Q: The target is the ParE toxin of a parDE toxin-antitoxin system from an unclassified Butyrivibrio: MNVFEVKATTQAEEQIREIAYHISVTLQAPDAAAAMLDDLDEAFETISKNPERQFLVEEEPWHSEGVRKIKVKNYLVYFWIDIEHAAVQVTGVCYAKRDQKKFLSKMDLH

The starting nanobody, numbered sequentially, is: QVQLQESGGGLVQAGGSLRLSCAASGTTGIIRSMGWYRQAPGKERELVAGITSTGKTNYADSVKGRFTISRDNAKNTVYLQMNSLKPEDTAVYYCAVRVFLFDGSPLIYDYWGQGTQVTVSS

Predicted structure:
Amino acid sequence: MNVFEVKATTQAEEQIREIAYHISVTLQAPDAAAAMLDDLDEAFETISKNPERQFLVEEEPWHSEGVRKIKVKNYLVYFWIDIEHAAVQVTGVCYAKRDQKKFLSKMDLH
Amino acid sequence: QVQLQESGGGLVQAGGSLRLSCAASGTTGIIRSMGWYRQAPGKERELVAGITSTGKTNYADSVKGRFTISRDNAKNTVYLQMNSLKPEDTAVYYCAVRVFLFDGSPLIYDYWGQGTQVTVSS
């Protein structure tokens, strides 16, 4: 079984923090924020074990660059597979109802 | 910083019971999972039981059916009910808490208690 190390870009980490802060502090729902983070961890475990089973992003150039996505309830997690380092690089986390093309246009791959 | 207050350890005869508790306070983030680890002399620290914020539990095979983990989210406290204790359960038991941080540090930080001794005599 191949197990990939899950890494995140600085941008993706900031996005996770912003979402968690909004739910926990702005919406005053810390238990809901914890549940969302647990759901993300489950998704990270999934892509650690089976990253290639997740759908490629349809839009170019991300499709050709191998960017994939996994849906986690109301969120999308974008990542690519770094075969050389046996790692998965998480590049973005966002609310699924956002304009995904706009989100992707500003996404850092590294 | 998170402060962890452990209690409930001690000496007990085989077949007896103990209840450990660990209260977490002072957080600047989201408390996520909580759990108990143990370390016997000359052995590596091992997971005993864990519990998520939504109440999902996991147990080491060696304690399944004898130990029960629970938590009180209102008090940020985790409990370990240890029944049918055996001499091989003798160890230092550590409370562990996983916290999500908002301040630009690594997203996840694990806090550990100082440990409480559990000794099971035959």

A: The structures and binding effects are all computed, not measured, and may be mistaken.

Q: What does T52M+G104S+I108A do to the nanobody?

A: Predicted binding is weaker. In CDR2, M52 lies against target D38 and E42, where threonine only grazes D38. In CDR3, S104 gains a backbone hydrogen bond to target R17, and position 108 stays unengaged. The added contacts don't explain the loss, and the start remains the working design.

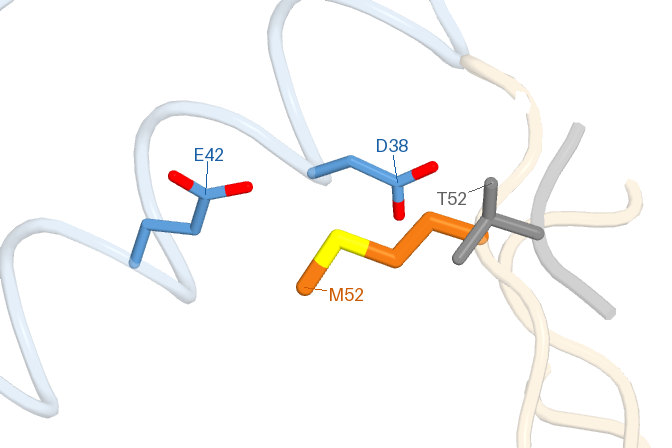
T52M beside target D38 and E42, with the old side chain gray, the new one orange and target residues blue. Throughout, dashed lines are the polar contacts of just the one model drawn; only those that persist from model to model count as bonds in the text.

Q: And G104S+S105P+L107P, all in CDR3?

A: Computed binding goes down. Binder L107 rests against target E13, I16 and R17, whereas proline only skims R17. P105 loses a faint contact with R17, while S104 keeps one. Losing the leucine's nonpolar surface is a plausible cause, though two prolines could also constrain the loop.

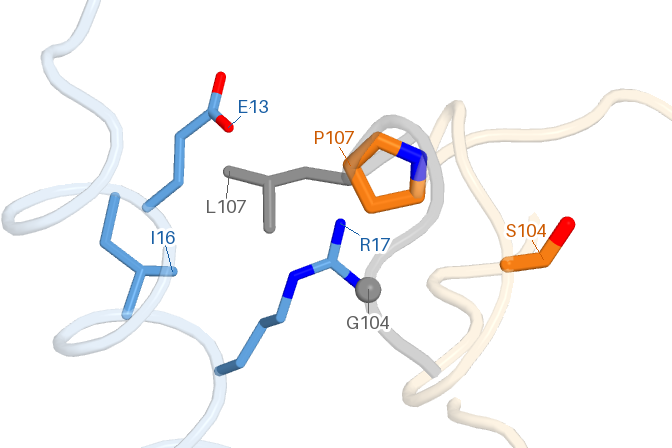
L107P and G104S near target E13, I16 and R17.

Q: What about I108N alone?

A: Predicted affinity is higher, so this becomes the working design. Neither side chain touches the target consistently, leaving the gain unexplained by contacts.

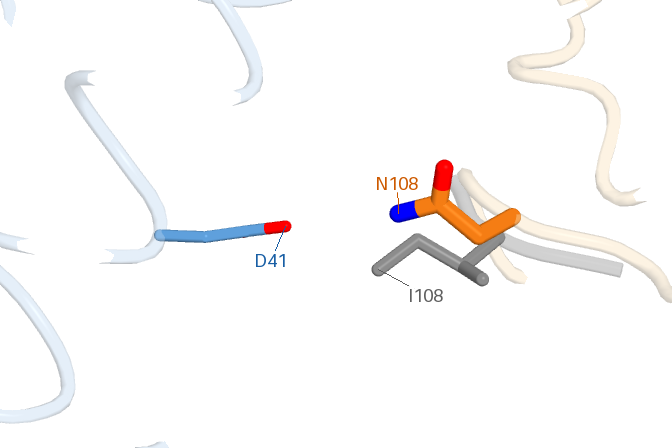
I108N near target D41.

Q: How does I30A+F102W+L107M fare?

A: Predicted binding is much weaker, and the complex can't be modelled reliably. In the working design, I30 in CDR1 touches target A20, S24, A33 and A34, F102 covers target A20, Y21 and V25, and L107 lies along the same helix. Reshaping three hydrophobic contacts at once may be too disruptive, but no one swap can be blamed.

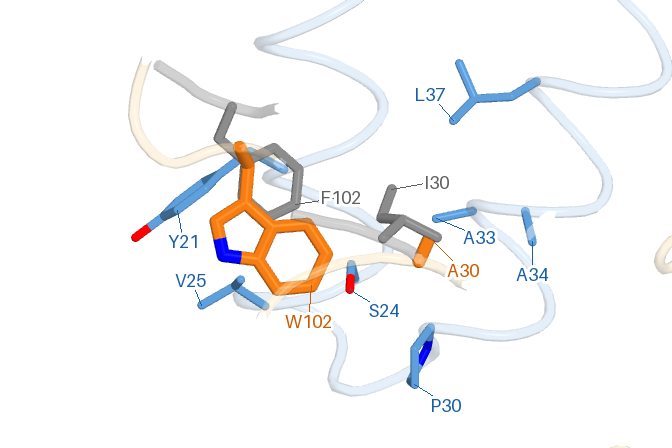
F102W and I30A with target Y21, S24, V25, A33 and A34.

Q: What happens with I30L+R32M+G104I?

A: Predicted affinity is lower. Binder R32 forms salt bridges with target D38 and D41 and a hydrogen bond to the L37 backbone. Methionine still touches L37 and D38 but makes none of those bonds. Binder L30 trades target A20 and A34 for P30, while I104 keeps the backbone bond to target R17. The lost polar bonds, the altered packing or both may matter.

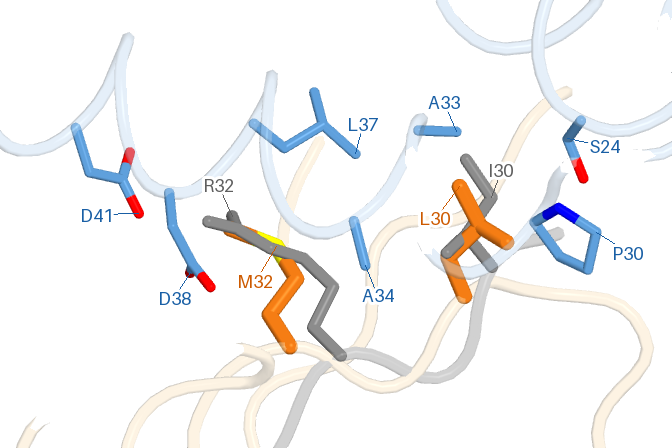
I30L and R32M with target P30, A34, L37, D38 and D41.

Q: And R32H+S33G+D110T?

A: Computed binding goes up, and all three swaps join the working design. H32 gives up the salt bridges but nestles against target A34, L37 and D38, hydrogen-bonding to D38. G33 adds a backbone hydrogen bond to that aspartate, where serine has no lasting contact. Smaller residues may let CDR1 settle more snugly on the helix: binder I30 shifts onto target L37, and binder T52 and S53 gain packing. Position 110 stays out of the interface.

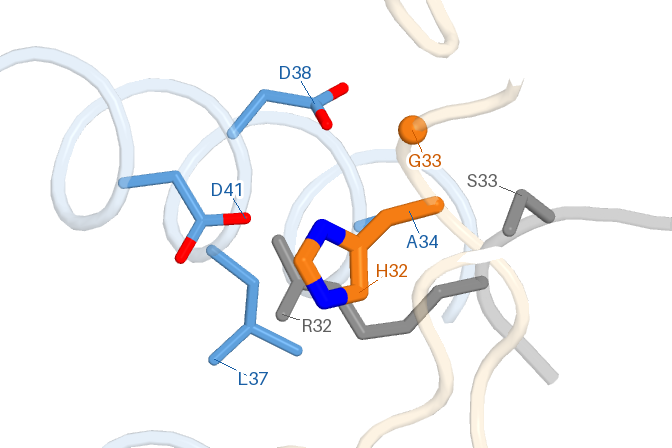
R32H and S33G facing target A34, L37, D38 and D41.

Q: What comes of S53N+F102R?

A: Predicted affinity is far lower. In CDR2, N53 keeps the backbone bond to target D38 but loses serine's other hydrogen bond to it. R102 still meets target Y21, but loses A20 and the backbone bond to R17. A positive charge probably suits this nonpolar patch beside an arginine poorly, though either swap could contribute.

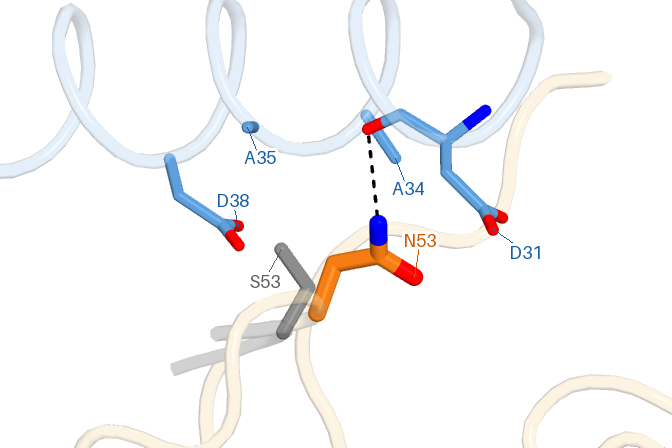
S53N near target D31, A34, A35 and D38.

Q: How about S53L+R98V+N108L?

A: Computed binding goes down sharply, with no dependable binding geometry. Leucine lacks the hydroxyl that binder S53 offers target D38, and valine can't reproduce the salt bridge from binder R98 to target D41. N108, only lightly in contact, turns nonpolar too. Depriving the acidic patch of polar partners is a likely explanation.

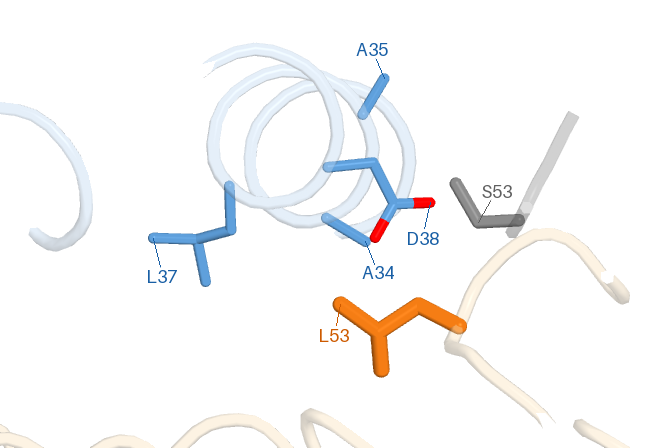
S53L with target A34, A35, L37 and D38.

Q: What does I30V+D103N do?

A: It gives weaker predicted binding. V30 keeps isoleucine's contacts with target A34 and L37 and adds A33. N103 brushes target R17, which the aspartate doesn't reliably reach. Nothing in these contacts accounts for the decline.

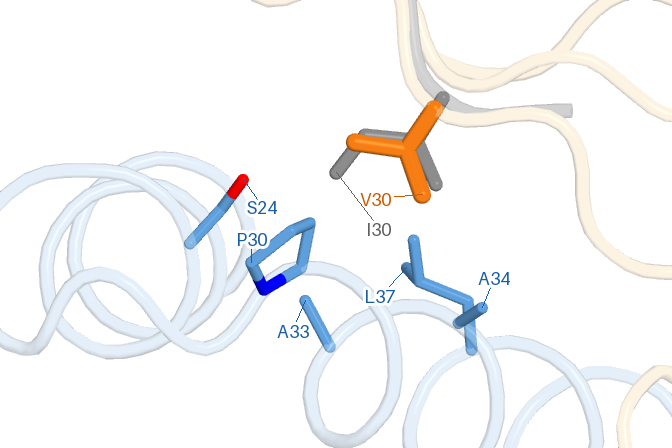
I30V near target A33, A34 and L37.

Q: And N108Y by itself?

A: Predicted affinity is lower. Asparagine lightly touches target L37 and D41, while tyrosine finds no stable partner. Neighbouring binder L107 shifts from target E13 and I16 to A8 and F44, and binder H32 loses its packing against target D38. The bulky ring may displace this part of CDR3.

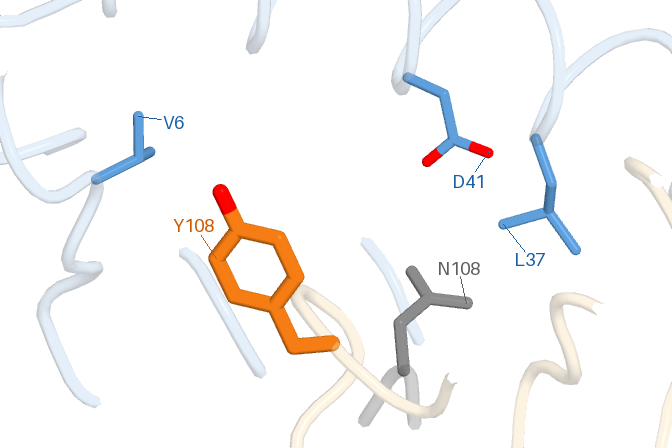
N108Y with target V6, L37 and D41.

Q: What is the effect of F100L?

A: Computed binding is essentially unchanged, and the working design keeps F100. Both side chains cover target A20 and L37, with leucine touching R17 in place of I16. This suggests that a nonaromatic hydrophobic residue can fill the same role.

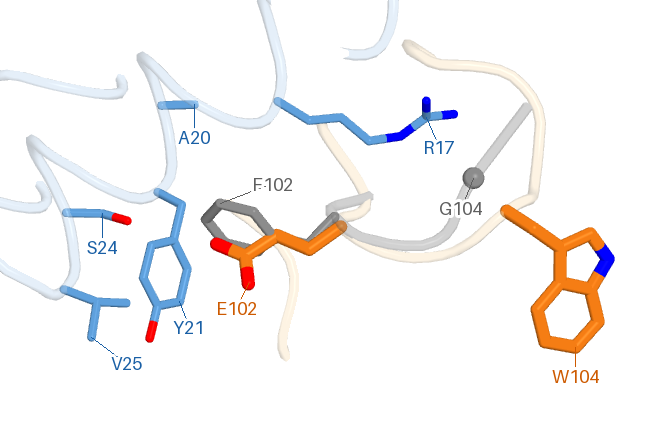
F102E and G104W near target R17, A20, Y21 and V25.

Q: That skips T54K+F102E+G104W, which comes before F100L. How does it compare with the same working design?

A: Predicted binding is weaker. E102 gives up phenylalanine's packing on target A20 and Y21 for glancing contacts, and both E102 and W104 lose backbone bonds to target R17. K54 leans more firmly on target A35. As with arginine, charge at binder position 102 seems a poor match, although the swap isn't isolated. Neither this variant nor F100L is carried forward.

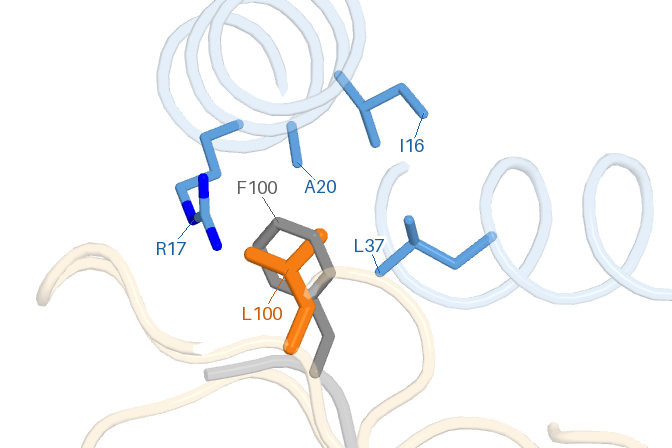
F100L among target I16, R17, A20 and L37.

Q: What about L101N+F102I?

A: Predicted binding is stronger, making this variant the working design. I102 preserves the packing on target A20 and Y21 and the backbone bond to R17. N101 adds its own backbone bond to R17, where leucine has no consistent contact. That bond may explain the gain, but the two swaps can't be separated.

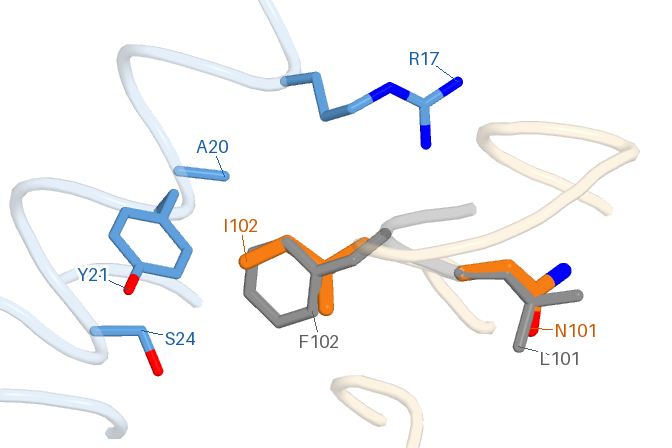
F102I and L101N beside target R17, A20, Y21 and S24.

Q: How does T54S+G104E+L107M turn out?

A: Computed binding goes down. M107 keeps leucine's partners, and position 54 remains marginal. E104, however, loses glycine's backbone bond to target R17, despite the complementary charge. Binder N101 loses its bond too, and I102 slips off target A20. Glycine may favor a loop shape that fits around this arginine.

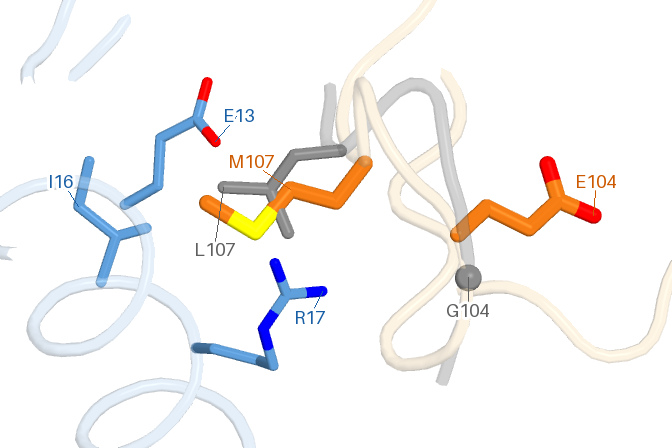
L107M and G104E with target E13, I16 and R17.

Q: And R98Q?

A: Predicted affinity is much lower. The salt bridge from this CDR3 residue to target D41 dwindles to a faint touch. Binder H32 switches its hydrogen bond from target D38 to D41, while binder G33 and N108 lose their bonds to D38 and D41, respectively. The arginine appears to hold a wider polar network in place.

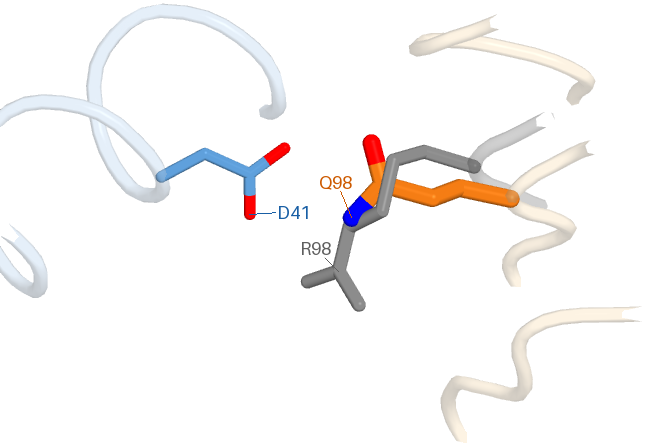
R98Q beside target D41.

Q: What does H32R+G33S do?

A: Predicted binding is far weaker. Restoring the starting residues brings back the salt bridges to target D38 and D41, but removes the backbone bond from position 33 to D38. Binder I30, T52 and S53 also lose their packing on target L37, D38 and A34, respectively. With T110 unchanged, this isolates the value of H32 and G33 as a pair, perhaps because close fit outweighs extra charge pairing.

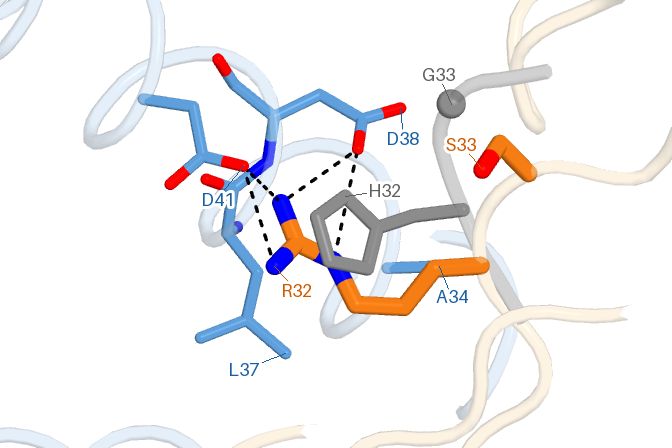
H32R and G33S facing target A34, L37, D38 and D41.

Q: Which design is best overall?

A: The one carrying R32H+S33G+L101N+F102I+I108N+D110T, with a confidently modelled interface and much higher predicted affinity than the start: QVQLQESGGGLVQAGGSLRLSCAASGTTGIIHGMGWYRQAPGKERELVAGITSTGKTNYADSVKGRFTISRDNAKNTVYLQMNSLKPEDTAVYYCAVRVFNIDGSPLNYTYWGQGTQVTVSS

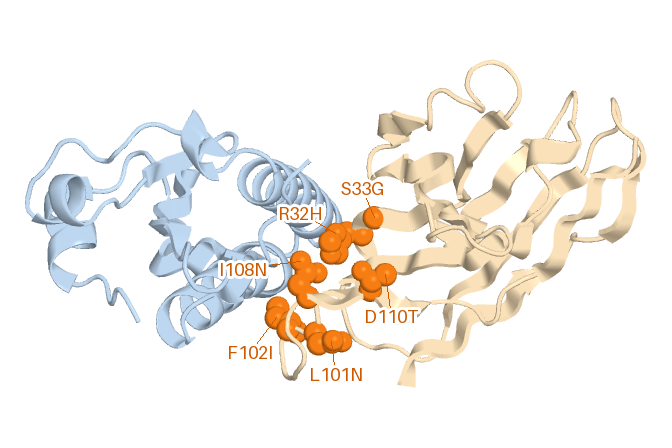
The final complex, with the target pale blue, the binder pale orange and side chains that differ from the start as orange spheres.

Q: What does this target want from a binder?

A: The predictions favor well-placed polar partners for target D38, D41 and E42. On the binder, that means arginine at 98, histidine at 32 paired with glycine at 33, and asparagine at 108, supported by S53 and a salt bridge from K56 to target E42.

They also favor hydrophobic side chains at binder positions 30, 100, 102 and 107, covering target I16, A20, Y21, A34 and L37. Rings appear optional at 100 and 102. Backbone hydrogen bonds from binder 101, 102 and 104 engage target R17.

The clearest things to avoid are losing the binder's R98, reverting its 32/33 pair and placing tyrosine at 108. Charge at 102, proline at 107 and replacements for S53 or G104 also look unfavorable, though that evidence comes only from combined swaps.